# Fitting a nanobody to a lysine-rich loop of LIM domain only protein 3

A flexible, positively charged loop poses a chemical problem. Lysine and arginine offer charged tips for salt bridges but also long hydrocarbon stems for packing, while neighbouring glycines leave the backbone exposed. A binder must balance these opportunities against the cost of displacing water. Here the loop belonged to LIM domain only protein 3, and the binder was a nanobody.

Target sequence: VKFGHFSLAGIQMLSVQPDTKPKGCAGCNRKIKDRYLLKALDKYWHEDCLKCACCDCRLGEVGSTLYTKANLILCRRDYLR

Starting nanobody: QVQLQESGGGLVQAGGSLRLSCAASGSIASINLATWYRQAPGKQREWVATMDSEGETEYASSVEGRFTLSRDNAKNTVYLQMNSLKPEDTAVYYCNLDDRREEYWGQGTQVTVSS

Here is the predicted structure of the unmutated complex.
């Protein structure tokens, strides 16, 4: 299939359910025990782990979308530079 | 291609102990999460315990304090030490390994706890 690359993706905030398998964080590879987590790029993330590769801003805090370029995850500002 | 082999199940008296093993065959770059589930007859499969890549563990409330996850990195094997077993722990236990790219499941091992 020809749709394996995306430059714009959504970010969802989800609540963590008790007594269920914890999700693994794609950023740090640790289990997520926080009350809330982020879902983006078909993966799960701590709120502090989904960050722009250039400026280190927390992408779930600055908006509901992220950008990808050359295998980097970026905020809008750094993507457009 | 990766396959999981569970072992260590069996019949045990209440109050007893068993150690389950989940060995991965083939190459695994790294295990992100290692998880045990169990399913008793007529019930939905339930989460039992999970270990992350740093060895931090989390347990379902029904088993916390009695079950312990551990691993042997050289053998790509995860263990579930089950102590103080109760008849309600009777179930088929399934191992699930996640290496960030794929999930792998075992065929299950039966644990039966007699009163």
């Amino acid at each position: 299939v020809k749709f394996g690359h995306f430059s714009l993706a959504g970010i969802q905030m989800l609540s963590v359910q008790p007594d269920t398998k914890p999700k693994g964080c794609a950023g740090c590879n640790r289990k997520i025990k926080d009350r809330y987590l982020l879902k983006a790029l078909d993966k799960y993330w701590h709120e502090d782990c989904l960050k722009c590769a250039c400026c280190d801003c927390r992408l779930g805090e600055v908006g509901s979308t992220l950008y990808t370029k050359a295998n980097l995850i970026l905020c809008r500002r750094d993507y457009l530079r | 291609q990766v396959q999981l082999q569970e072992s260590g199940g069996g019949l045990v008296q209440a109050g007893g102990s068993l150690r389950l093993s989940c060995a991965a065959s083939g190459s695994i770059a790294s295990i992100n999460l290692a998880t045990w589930y169990r399913q008793a007859p007529g019930k939905q499969r339930e989460w039992v315990a999970t270990m992350d890549s740093e060895g931090e563990t989390e347990y379902a409330s029904s088993v916390e304090g009695r079950f312990t996850l551990s691993r042997d990195n050289a053998k790509n094997t995860v263990y579930l030490q089950m102590n103080s077993l109760k008849p309600e722990d009777t179930a088929v236990y399934y191992c699930n390994l996640d290496d960030r790219r794929e999930e792998y499941w075992g065929q299950g091992t039966q644990v039966t706890v007699s009163s």

No binder here was made or assayed; all structures and binding effects were computed. Numbering runs sequentially along each chain, not by an antibody scheme. Each step mutated the parent sequence, meaning the best nanobody up to that point.

## 1. D52R and R100K

In the nanobody's CDR2, Asp52 formed a salt bridge with target Arg30 and a hydrogen bond to the Lys31 backbone. In CDR3, Arg100 hydrogen-bonded to target Asn29. With D52R and R100K in place, the binder was predicted to underperform the parent sequence. No reliable pose emerged; a positive charge facing Arg30 may have been repelled.

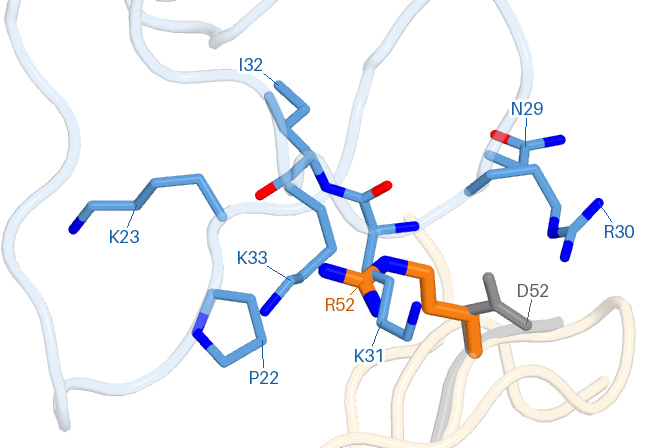
D52R overlaid on the parent pose near target Arg30 and Lys31, with the old side chain gray, the new one orange and target residues blue. Here and below, any dashes link polar atoms that lie close in one sampled model; the discussion ignores those that don't recur across predictions.

## 2. N32T, E58Y and E103Y

Glu58 in CDR2 packed against target Lys31 and paired with Lys33, while the binder's Asn32 and Glu103 only grazed the loop. The triple variant seemed, in the model, to bind less strongly than the parent sequence. Its placement was uncertain, and losing the salt bridge was one plausible cause.

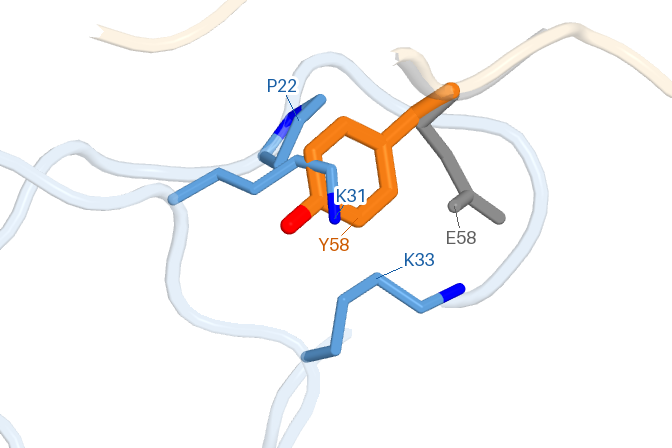
E58Y overlaid on the parent pose near target Pro22, Lys31 and Lys33.

## 3. N32L, D52N and E58D

These mutations replaced the peripheral Asn32, neutralized Asp52 opposite target Arg30, and shortened Glu58 opposite target Lys33. Engineered into the parent sequence, they loosened predicted binding. No dependable pose was found, perhaps because both salt bridges were disturbed at once.

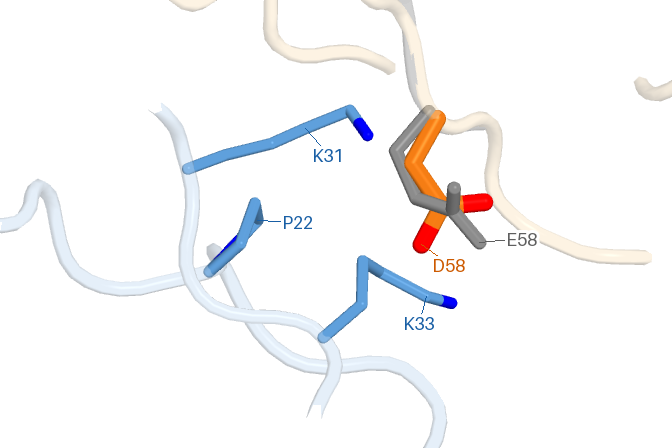
E58D overlaid on the parent pose near target Lys31 and Lys33.

## 4. R100Y and R101G

In CDR3, Arg100 touched target Asn29, whereas Arg101 had no steady partner. With both mutations in place, the binder was predicted to far outperform the parent sequence, and it became the new parent.

Tyr100 packed against target Gly27 and Asn29, and its backbone hydrogen-bonded to Asn29 and Lys43. Gly101 brushed target Ala26 and Lys43. Elsewhere, the binder's Asp99 gained a hydrogen bond to target Asn29, and Glu54 took over Asp52's salt bridge to target Arg30. A flat ring plausibly suited the exposed backbone around Gly27, and shedding two positive charges may have eased repulsion, but neither mutation was tried alone.

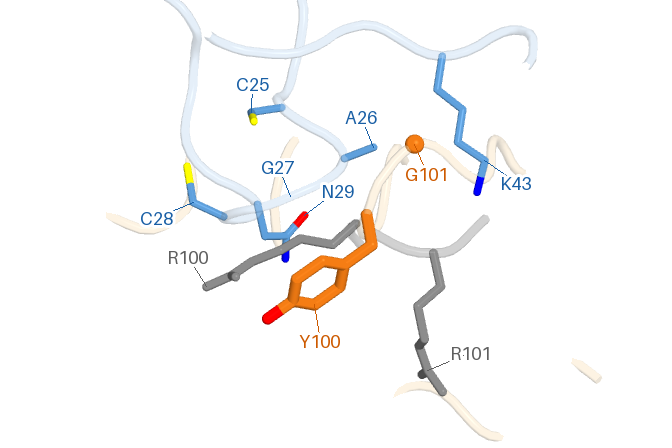
R100Y and R101G near target Gly27, Asn29 and Lys43, with the old binder overlaid on the new pose.

## 5. L33F, A34M and D52I

Leu33 in CDR1 lay against target Lys23, Gly24 and Lys31. Ala34 made no lasting contact, and Asp52 now paired with target Lys31. This variant seemed, in the model, to bind more strongly than the parent sequence and was carried forward.

Phe33 extended its packing to target Arg30, Ile52 packed on target Pro22 and Lys31, and Met34 stayed off the interface. Tyr100 also reached target Cys28. The salt bridges from binder positions 52 and 54 disappeared, suggesting that covering proline and the stems of basic residues could outweigh pairing with their charges.

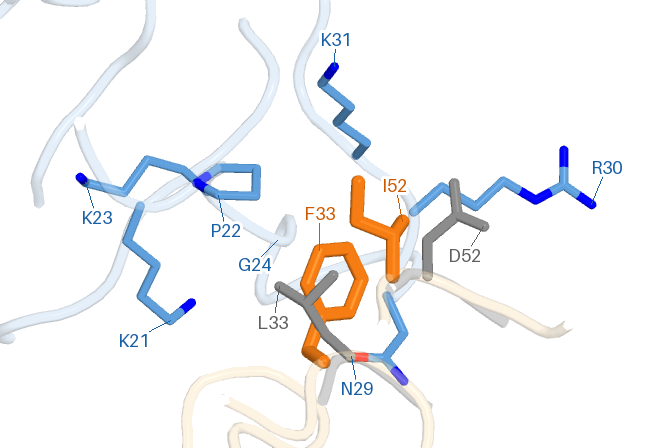
L33F and D52I near target Pro22, Gly24, Arg30 and Lys31.

## 6. F33A and Y100L

Phe33 covered target Lys23, Gly24, Arg30 and Lys31, and Tyr100 covered target Gly27 through Asn29. Engineered into the parent sequence, the pair greatly loosened predicted binding. The binder could not be placed reliably, probably because two broad packing surfaces were removed together.

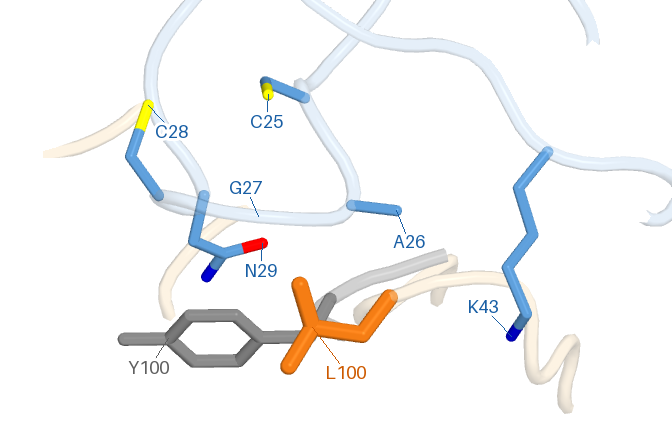
Y100L overlaid on the parent pose near target Gly27, Cys28 and Asn29.

## 7. A29S and T50I

Ala29 in CDR1 had no steady partner, while Thr50 in CDR2 rested on target Pro22. With these mutations in place, the binder was predicted to outperform the parent sequence, which it replaced.

Ile50 packed on both target Lys21 and Pro22, and framework Tyr37 gained contact with Lys21, although contacts to target Asp19 were lost. Ser29 stayed off the interface. Exchanging threonine's hydroxyl for hydrocarbon likely suited the proline ring and lysine stem, though its contribution was not isolated.

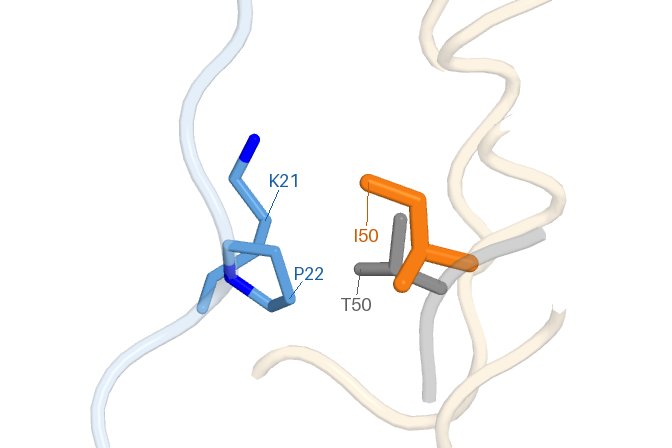
T50I near target Lys21 and Pro22.

## 8. D98G and Y100G

Asp98 in CDR3 only skimmed target Asn29, while Tyr100 lay across target Gly27 through Asn29. The double variant seemed, in the model, to bind far less strongly than the parent sequence. No trustworthy pose remained; the glycines removed the ring and may have made CDR3 too flexible.

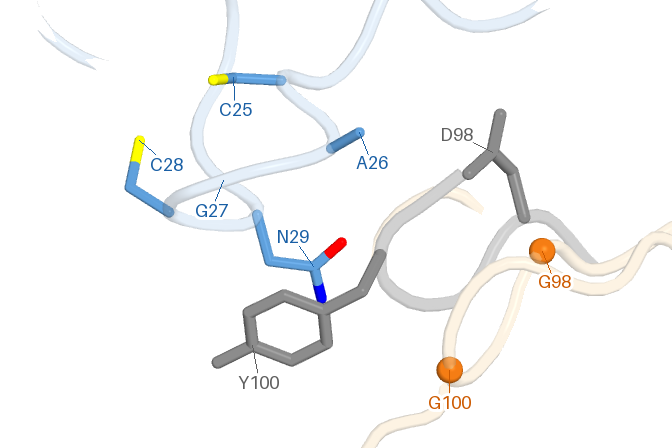
D98G and Y100G overlaid on the parent pose near target Gly27 through Asn29.

## 9. I50P and I52L

The binder's two isoleucines shared target Pro22, with Ile50 also touching Lys21 and Ile52 touching Lys31. Engineered into the parent sequence, these mutations sharply loosened predicted binding. The pose was unresolved. Proline may have distorted the backbone, so leucine could not be judged separately.

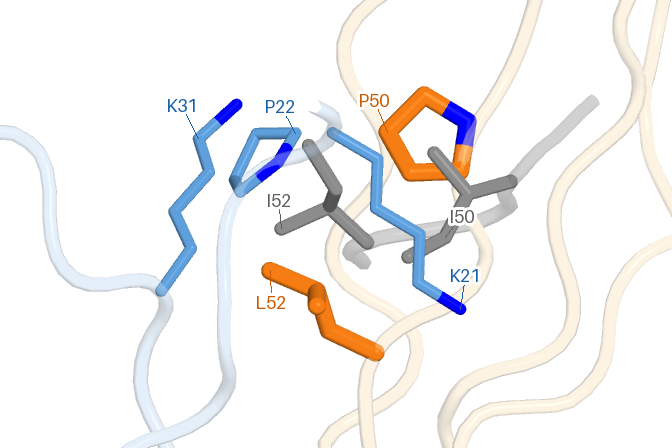
I50P and I52L near target Lys21, Pro22 and Lys31.

## 10. I52A and G101K

Ile52 packed on target Pro22 and Lys31, and Gly101 sat lightly against target Ala26 and Lys43. With both replaced, the binder was predicted to underperform the parent sequence by a wide margin. No convincing complex emerged. Alanine may have left a gap, and the added lysine may have repelled target Lys43.

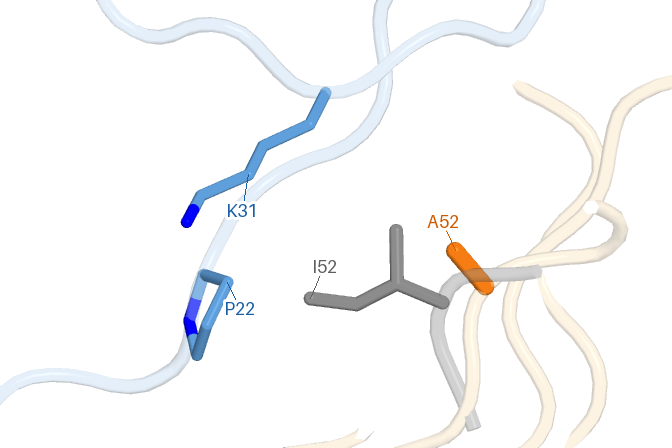
I52A overlaid on the parent pose near target Pro22 and Lys31.

## 11. F33A and E102D

Phe33 now covered target Gly24 and Asn29 through Lys31, while Glu102 in CDR3 formed a salt bridge with target Lys43. This variant seemed, in the model, to bind much less strongly than the parent sequence. Its position was indeterminate; the ring was gone, and the shorter acid may not have reached Lys43.

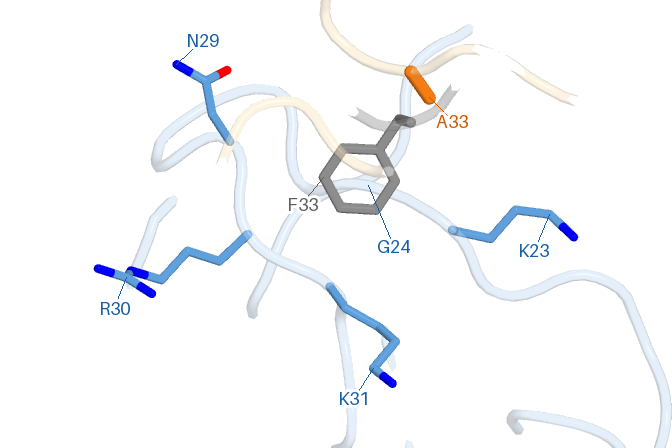
F33A near target Gly24, Asn29, Arg30 and Lys31.

## 12. I50T and Y100N

Ile50 touched target Lys21 and Pro22, and Tyr100 touched target Gly27 through Asn29. Engineered into the parent sequence, the mutations greatly loosened predicted binding.

Thr50 kept only Pro22, Asn100 merely grazed target Lys43, and Glu102 lost its salt bridge. Since threonine had been tolerated before step 7, losing tyrosine was probably the larger cost.

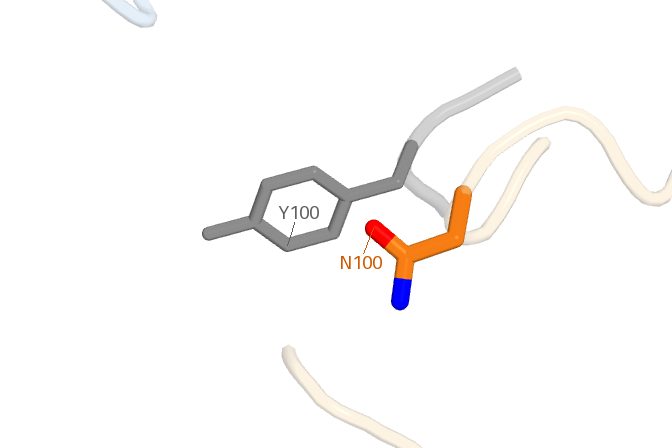
Y100N with the old binder overlaid on the new pose and no target residue close enough to draw.

## 13. I52S and G101R

Ile52 lay against target Pro22 and Lys31, and Gly101 bordered target Lys43. With these mutations in place, the binder was predicted to fall far short of the parent sequence. No reliable pose was obtained. As in step 10, reduced packing and added positive charge were both plausible causes.

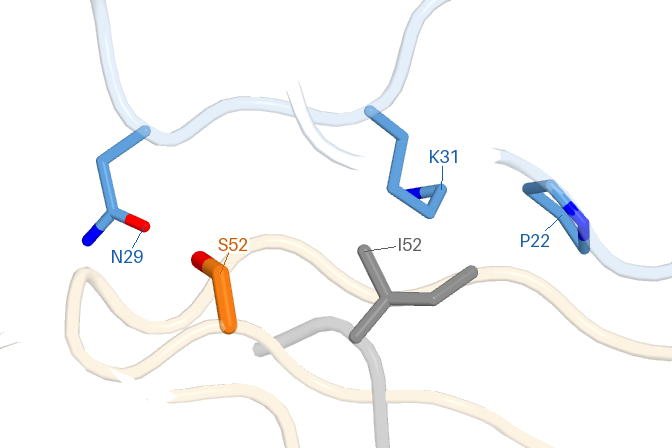
I52S near target Pro22, Asn29 and Lys31.

## 14. F33Q and Y100H

The rings of Phe33 and Tyr100 met at target Asn29 and covered the loop around it. The variant seemed, in the model, to bind far less strongly than the parent sequence. Its pose was uncertain, and the more polar replacements may have packed poorly.

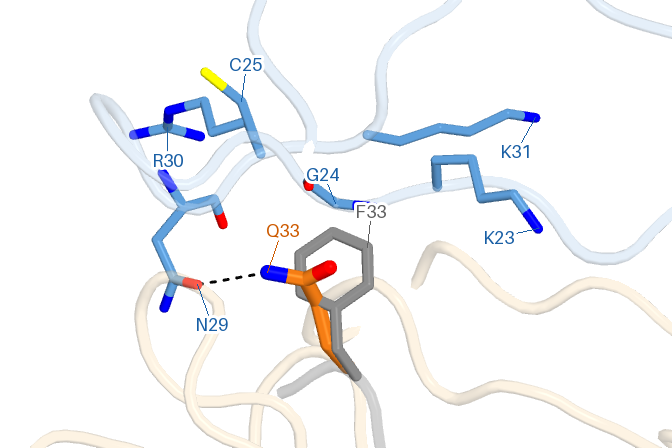
F33Q near target Gly24, Asn29, Arg30 and Lys31.

## 15. S30L and E58I

Ser30 in CDR1 brushed target Asn29, while Glu58 now packed on target Pro22 and paired with Lys31. Engineered into the parent sequence, the pair severely loosened predicted binding. The binder had no dependable placement, possibly because Lys31 lost its counter-charge.

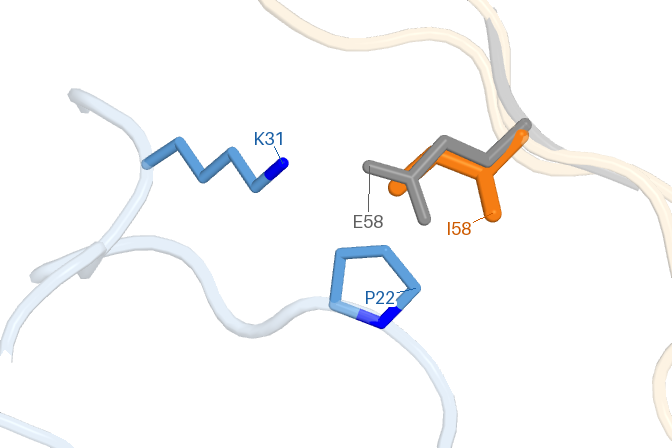
E58I overlaid on the parent pose near target Pro22 and Lys31.

## 16. T35V and Y100F

Thr35 in CDR1 packed on target Lys21, and Tyr100 on target Gly27 through Asn29. Each mutation removed a hydroxyl. With both in place, the binder was predicted to underperform the parent sequence greatly, and no credible pose was found. The contacts did not explain this, since Tyr100's hydrogen bond came from its backbone.

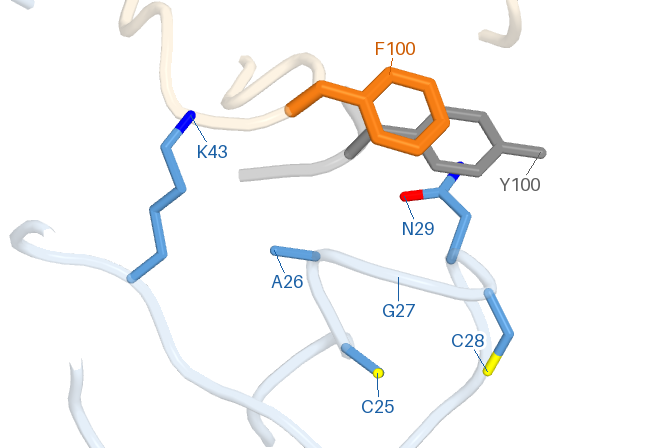
Y100F overlaid on the parent pose near target Gly27, Cys28 and Asn29.

## What the predictions favored

The best design came from step 7 and carried A29S, L33F, A34M, T50I, D52I, R100Y and R101G. It had a confidently modelled interface and was predicted to bind far better than the start.

Final nanobody: QVQLQESGGGLVQAGGSLRLSCAASGSISSINFMTWYRQAPGKQREWVAIMISEGETEYASSVEGRFTLSRDNAKNTVYLQMNSLKPEDTAVYYCNLDDYGEEYWGQGTQVTVSS

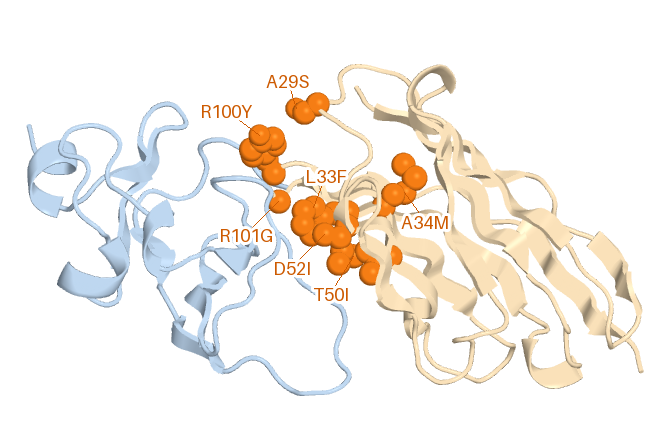
The final complex, with the target pale blue, the binder pale orange and side chains that differ from the start as orange spheres.

The predictions favored packing against this loop despite its charge. On the binder, Phe33 covered target Gly24 and Asn29 through Lys31, while Tyr100 covered target Gly27 through Asn29, with a small, uncharged Gly101 beside it. Branched, nonpolar Ile50 and Ile52 flanked target Pro22, and the binder's Thr35, Tyr37 and Trp47 packed on target Lys21. Two long acidic side chains, Glu58 and Glu102, paired with target Lys31 and Lys43 respectively.

Because mutations always came in groups, individual preferences remained inferences. The predictions argued against replacing either ring, shrinking the isoleucines, shortening or removing those glutamates, and placing positive charge at binder positions 52 or 101.